Designing a nanobody against a putative cold-shock DNA-binding protein

The target is a putative cold-shock DNA-binding protein: MPTGTVKFFNEDKGFGFITPENGGTDVFVHVSALQRGGTLKEGQKVSYELGQDRKTGKSKAENVSAL

The starting nanobody, numbered sequentially rather than by an antibody scheme: QVQLVESGGGLVQAGGSLRLSCAASGSIDSIDILGWYRQAPGKQRELVAVIYNKGYTSYADSVEGRSTISSDNAKNTVYLQLSSLKPEDTAVYYCNAENLLRRRSGRDGDYWGQGTQVTVSS

A model of the two together, with the target as the first chain:
């Protein structure tokens, strides 16, 4: 299960980026991917799954949970 | 509607540098993320760099340390500075803008330029 730290989160727009614990490119996260709802904040540790936007191929986090 | 125009591509020798520009026009207040993607022949389009929320940036591993994304809000232009170029950086580079409003209309908020060719010779 990939894990990482929220690098940034814009509460008004409901999106941010996760820095993976094991390195690699930051992963986009939208608030709708949170399993229990709510929001994220900078520095929050999370677990997630890597997914892709079907149209663009862009990576995104899915099934995101606070740790 | 958002229109994106890339410029600054060209032929460059390995080890060289280029600065790519992406000028945005139209309904630019709705753009949340601006970025650069590239597509080499026979490969899928891949992320190069993004800039969001007034200066937060993220880079693909393949270009980290060799690229800098920046913006000039007065000119509505995003730049990608590439240095220490390698032949594997040869690709068409695309500017991308994204509006993150609603998922039901996600196709409407994802804009692409026509691309600019970067060719790195040995």
């Amino acid at each position: 299960m990939p894990t990482g730290t929220v690098k940034f989160f814009n509460e008004d727009k409901g999106f941010g980026f996760i820095t993976p614990e094991n390195g690699g490119t930051d992963v986009f996260v939208h608030v709708s991917a949170l399993q229990r709802g709510g929001t994220l904040k900078e520095g929050q540790k999370v677990s997630y799954e890597l997914g892709q936007d079907r149209k663009t191929g862009k990576s995104k986090a899915e099934n995101v949970s606070a740790l | 509607q958002v229109q994106l125009v890339e410029s600054g591509g060209g032929l460059v020798q390995a080890g060289g540098s280029l600065r790519l520009s992406c000028a945005a026009s139209g309904s630019i207040d709705s753009i949340d993320i601006l970025g650069w993607y590239r597509q080499a022949p026979g490969k899928q389009r891949e992320l190069v760099a993004v800039i969001y929320n007034k200066g937060y940036t993220s880079y693909a591993d393949s270009v980290e340390g060799r690229s800098t994304i920046s913006s000039d809000n007065a000119k509505n232009t995003v730049y990608l500075q590439l240095s220490s170029l390698k032949p594997e950086d040869t690709a068409v580079y695309y500017c991308n803008a994204e509006n993150l409003l609603r998922r039901r209309s996600g196709r409407d908020g994802d804009y692409w330029g026509q691309g600019t060719q970067v060719t790195v010779s040995s």

Every structure and binding effect described here is a computed prediction, not a measurement.

Does E98N strengthen or weaken the complex with the target? Prediction: it weakens it relative to the baseline, the best design so far. The binder's E98, in the CDR3 loop, forms a salt bridge with target K58. Asparagine lacks the necessary charge, which may explain why the mutant cannot be placed reliably.

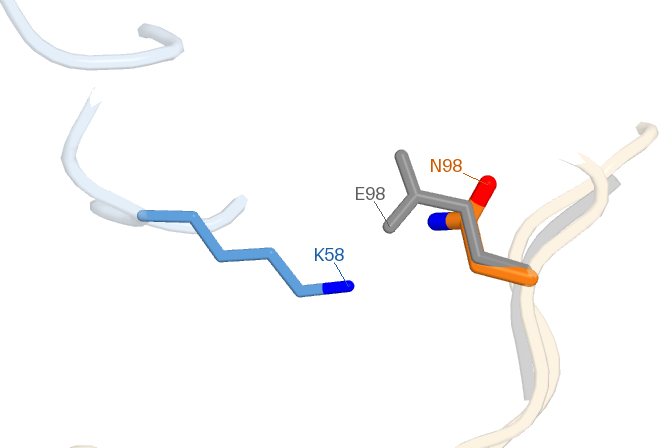
E98N near target K58, with the old side chain gray, the new one orange and target residues blue. The close-ups each come from a single predicted structure, whose polar contacts are dashed; the description keeps to bonds found in a majority of the models.

Does D32W make the nanobody a weaker binder? Prediction: yes, weaker. In CDR1, D32 lies against target K13 and F15 and pairs with the lysine's charge. Tryptophan is bulky and neutral, and its binding arrangement is uncertain.

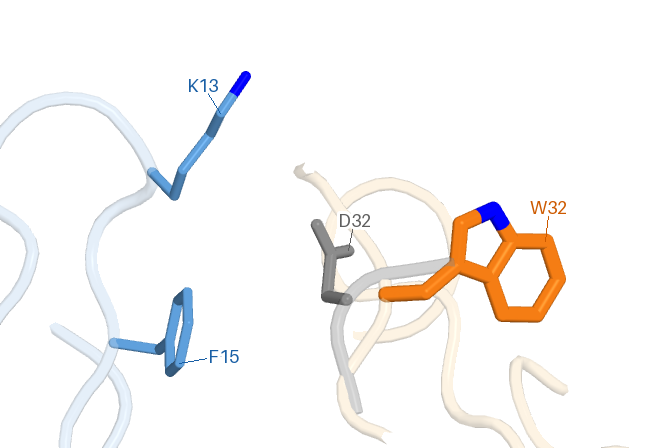
D32W near target K13 and F15.

Is the effect of E98D on affinity positive, negative, or null? Prediction: essentially null. The shorter aspartate still bridges to target K58, and binder L47 gains contact with target T25. Alongside E98N, this suggests that charge matters more than length here. The baseline keeps E98.

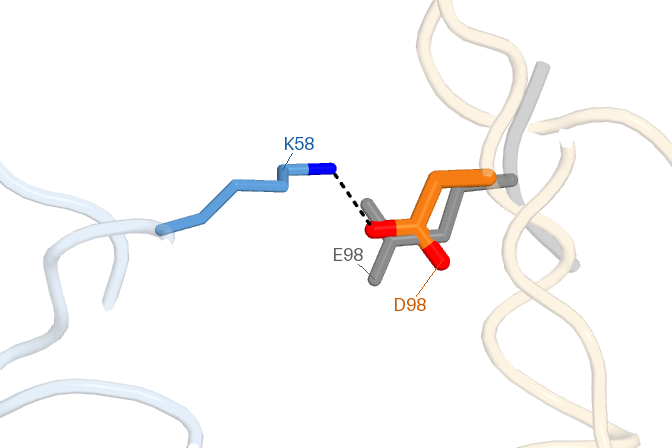
E98D near target K58.

In the model, does I33V/N96R tighten or loosen the complex? Prediction: it loosens it. CDR1's I33 rests on target F15, F17 and F28, while CDR3's N96 hydrogen-bonds to target K58. Valine might cover the rings less fully, and arginine might repel the lysine, but the mutant has no dependable placement and neither change can be singled out.

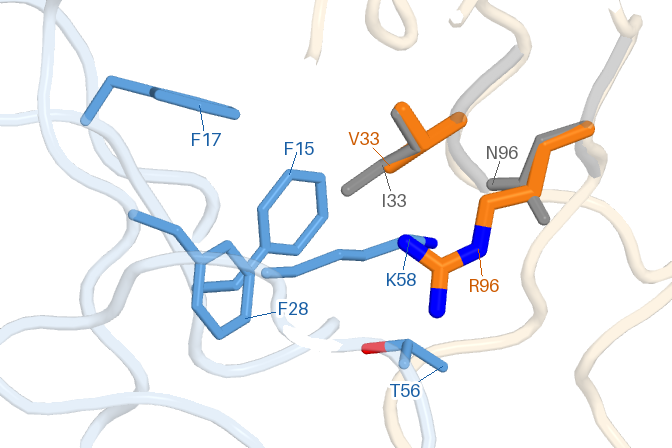
I33V/N96R near target F15, F17, F28, T56 and K58.

Does D29N/I33D strengthen or weaken the complex? Prediction: it weakens it, leaving the binder's position unresolved. D29, in CDR1, has no lasting target contact. Putting a charge where I33 meets the target's phenylalanines is the likelier problem, though the changes come together.

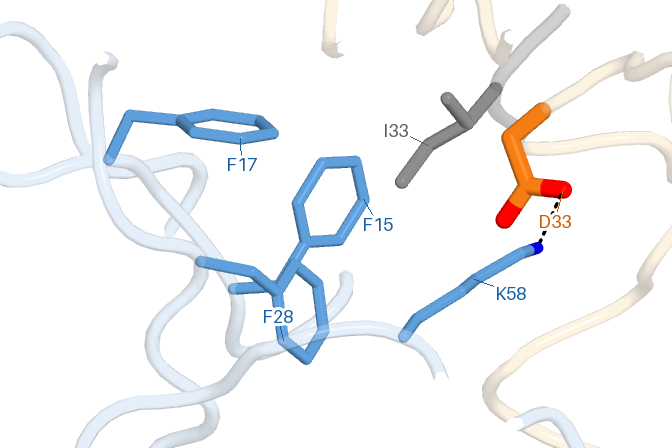
I33D near target F15, F17, F28 and K58.

Would D32R/Y52N give a weaker binder? Prediction: yes, and one with no clear binding arrangement. Arginine reverses the charge facing target K13, while asparagine removes the CDR2 ring that lies against target F8, F15 and F17. Either could be costly.

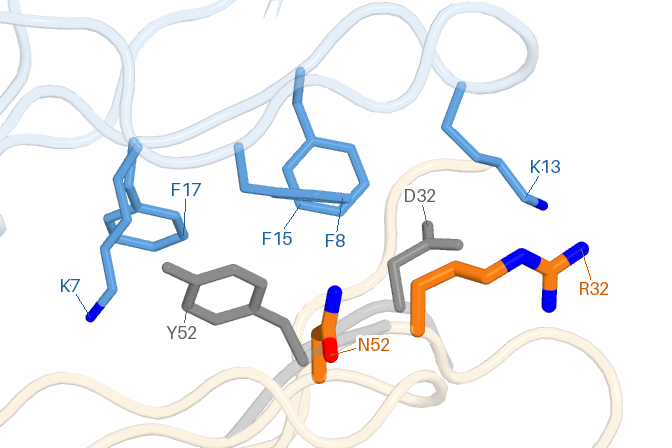
D32R/Y52N near target K7, F8, K13, F15 and F17.

What is the effect of Y52D on affinity? Prediction: negative. The model cannot place this mutant with confidence. A small, charged side chain is presumably a poor substitute for tyrosine among the target's aromatic rings.

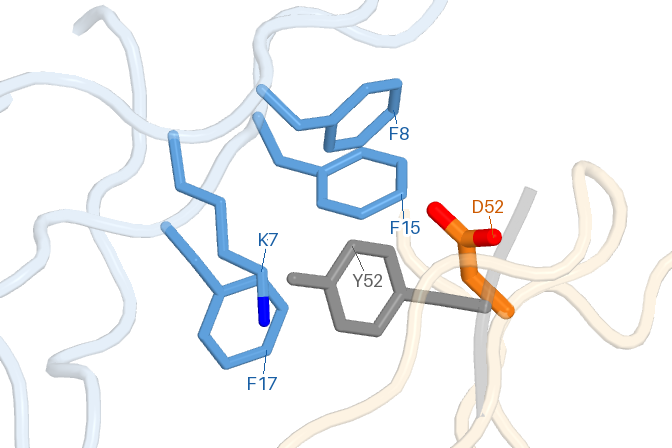
Y52D near target K7, F8, F15 and F17.

Does N96F/D110N tighten or loosen the modelled complex? Prediction: it loosens it. Both CDR3 residues hold target K58, N96 by a hydrogen bond and D110 by a salt bridge. The mutant gives up the polar group of one and the charge of the other, and finds no reliable fit. The share of each change is unknown.

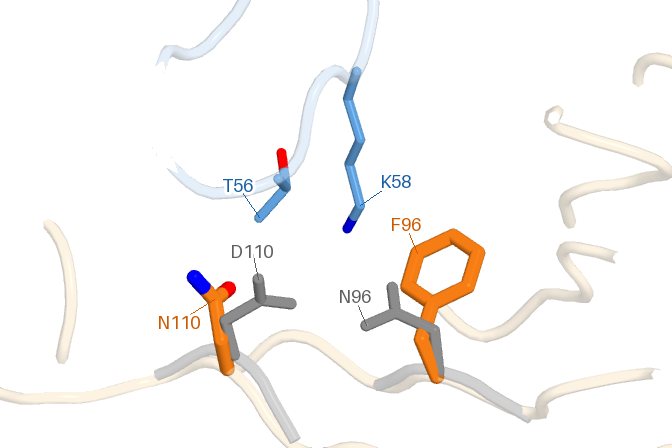
N96F/D110N near target T56 and K58.

Does L100I strengthen or weaken the complex? Prediction: it strengthens it, and the mutant becomes the baseline. Both side chains sit against target F15 and F28 from CDR3, and binder Y52 now loses its contact with F15. Isoleucine's branching may suit the surface better, but the contacts do not explain the gain.

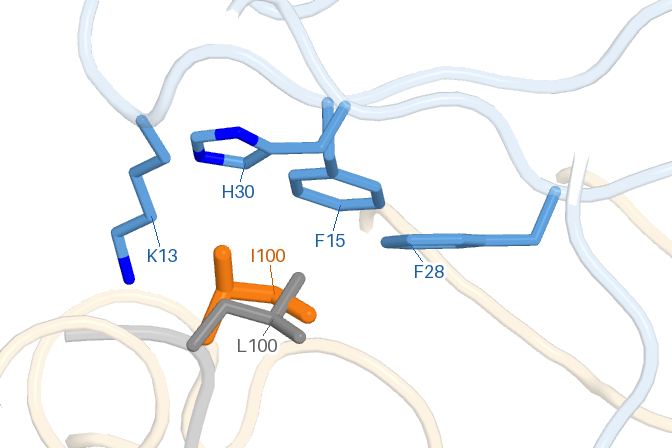
L100I near target K13, F15, F28 and H30.

Does Y52F make this a weaker binder? Prediction: yes, so Y52 stays. Phenylalanine meets target F8 and F17 just as tyrosine does. The missing hydroxyl seems to matter, although no contact at this stage shows why.

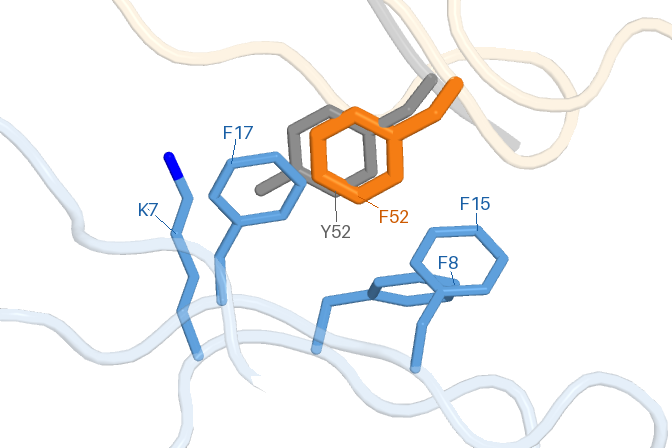
Y52F near target K7, F8, F15 and F17.

Is the effect of R107G on affinity positive, negative, or null? Prediction: positive, and the change joins the baseline. Neither the baseline's arginine nor the glycine holds the target steadily, so the benefit may come indirectly, through CDR3 flexibility or reduced positive charge. Elsewhere, binder Y52 takes over from S58 in hydrogen-bonding to the side chain of target D26.

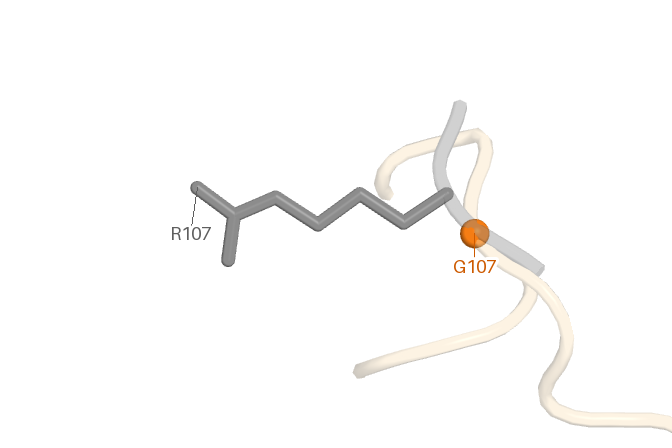
R107G, with no target residue near enough to show.

On this baseline, does D32W tighten or loosen the modelled complex? Prediction: it loosens it greatly. Again no trustworthy placement emerges, suggesting that the reworked CDR3 cannot make up for losing D32's fit against target F15 and its salt bridge to K13.

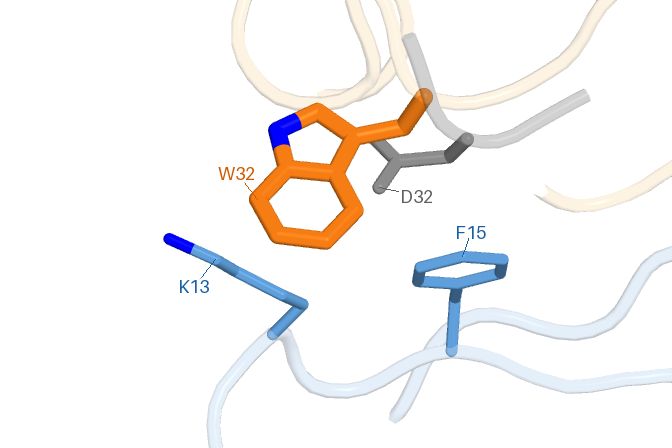
D32W beside target K13 and F15.

Does Y52S strengthen or weaken the complex? Prediction: it weakens it. Serine still touches target F8 but loses F17 and the hydrogen bond to D26. Neighbouring binder residues pick up contacts with the rings, while binder T57 and S58 lose hydrogen bonds to target K7 and D26. A hydroxyl without the ring appears insufficient.

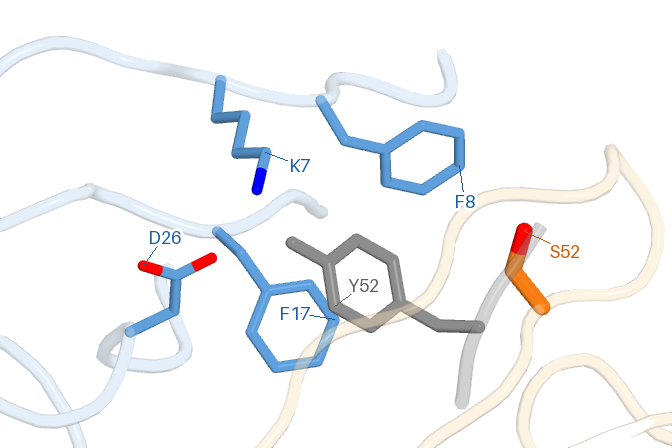
Y52S near target K7, F8, F17 and D26.

Would Y56D give a weaker binder? Prediction: not weaker, just about equivalent. This CDR2 tyrosine leans on target K7 and F8, whereas aspartate only grazes F8. The ring seems more dispensable than that of Y52, though the baseline retains it.

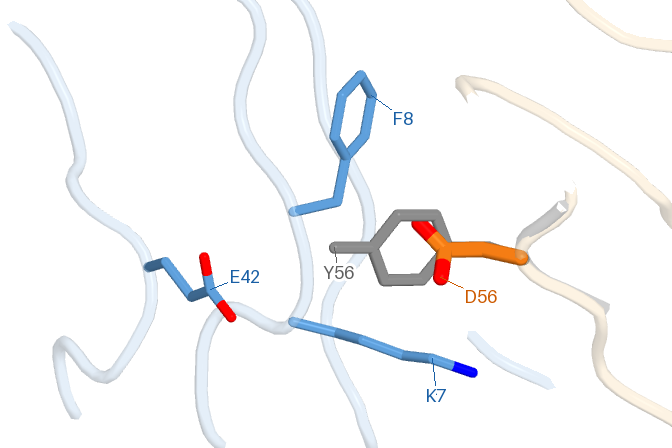
Y56D near target K7, F8 and E42.

What is the effect of L101V/R104K on affinity? Prediction: positive, and both CDR3 changes are carried forward. Valine keeps leucine's contact with target K13. Lysine stays against target H30 but gives up arginine's hydrogen bonds to H30 and S32. These contacts do not account for the improvement, and neither change can take sole credit.

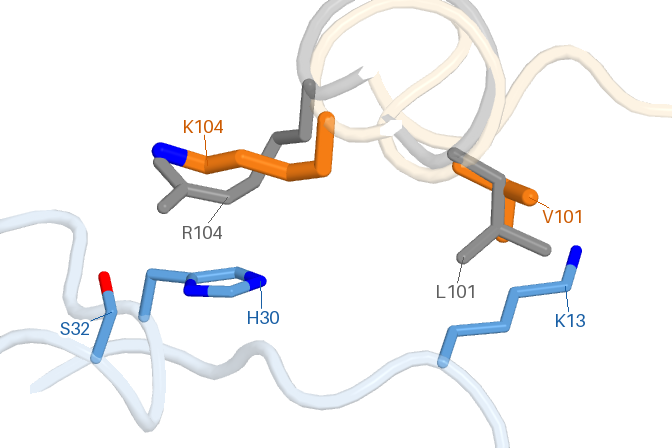
L101V/R104K near target K13, H30 and S32.

In the model, does Y59R/E98D tighten or loosen the complex? Prediction: neither, to any clear degree, so the baseline stands. Aspartate again preserves the salt bridge to target K58. In CDR2, Y59's backbone hydrogen bond to target T25 gives way to a glancing touch, but binder D61 gains a backbone bond there. Such exchanges, with others around target D26, may balance out.

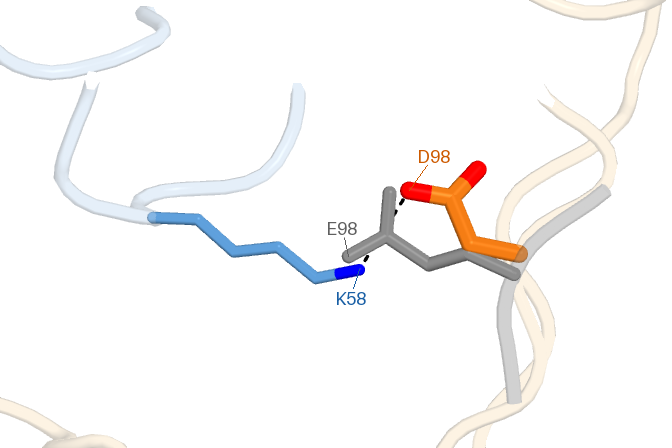
E98D beside target K58.

Does T57H strengthen or weaken the complex? Prediction: it weakens it. This CDR2 position keeps its backbone hydrogen bond to target K7, and binder S58 even gains one to target T25. The contacts leave the loss unexplained.

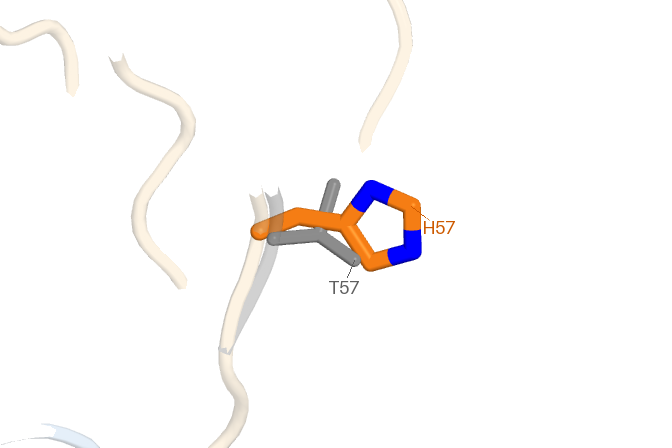
T57H, with no target residue near enough to show.

Does S105G/G106R make this a weaker binder? Prediction: not weaker; stronger, in fact, and both changes enter the baseline. Neither CDR3 position had a stable target contact. Now G105 makes a backbone hydrogen bond to target H30, while R106 lies along target F28, D53 and K58 and hydrogen-bonds to the backbone of S59. Binder R102 also settles against target K13 and G14, as binder K104 leaves H30. The broader interface plausibly outweighs the repulsion between R106 and K58, with glycine perhaps letting the loop turn, but the changes are not tested separately.

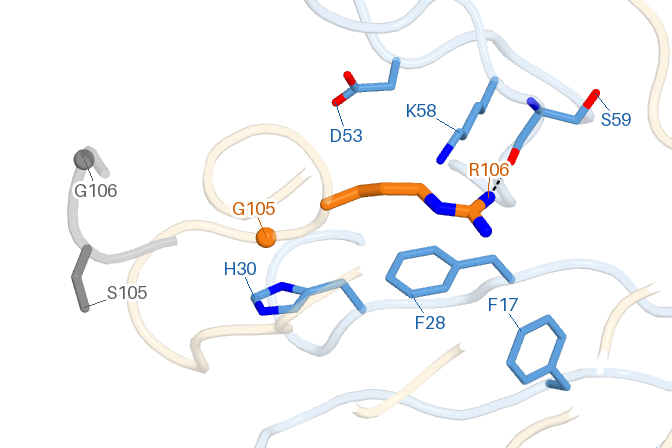
S105G/G106R near target F17, F28, H30, D53, K58 and S59.

Is the effect of I33N/D108Y on affinity positive, negative, or null? Prediction: negative. Asparagine trades I33's contacts with target F15, F17 and F28 for a hydrogen bond to K58. In CDR3, tyrosine merely brushes target K55, where D108 made a salt bridge, and binder G105 loses its bond to target H30. Either change could be responsible.

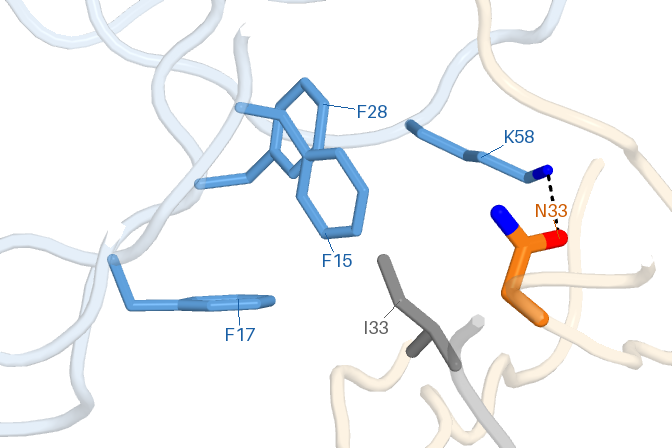
I33N near target F15, F17, F28 and K58.

The best design overall carries L100I/L101V/R104K/S105G/G106R/R107G, all in CDR3. It is predicted to bind far better than the starting nanobody, with a confidently modelled interface.

Its sequence is: QVQLVESGGGLVQAGGSLRLSCAASGSIDSIDILGWYRQAPGKQRELVAVIYNKGYTSYADSVEGRSTISSDNAKNTVYLQLSSLKPEDTAVYYCNAENIVRRKGRGDGDYWGQGTQVTVSS

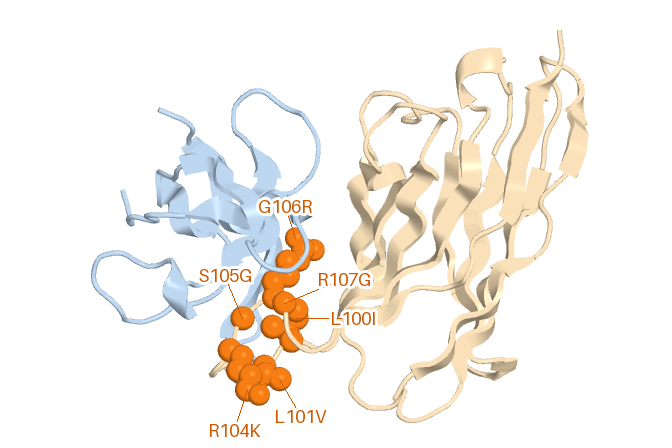
The final complex, with the target pale blue, the binder pale orange and side chains that differ from the start as orange spheres.

The predictions favor a binder that covers the target's aromatic patch of F8, F15, F17 and F28, using isoleucines at binder positions 33 and 100 and tyrosine at 52. That tyrosine supplies both a ring and a hydroxyl that can reach target D26, and every replacement tried fares worse. So does every mutant altering I33, although each carries another change.

Around this patch, the predictions favor acidic partners for the target's lysines: binder D32 for K13, D108 for K55, and D110 with either acid at 98 for K58, supported by polar N96. The evidence is most direct for positions 32 and 98. They also favor a CDR3 with glycines at 105 and 107 flanking R106, which reaches across target F28 and D53. In CDR2, Y56 tolerates aspartate, but threonine is preferred to histidine at 57. The main things to avoid are removing the charges that face the target's lysines and putting small polar or charged side chains at the centre of its aromatic patch.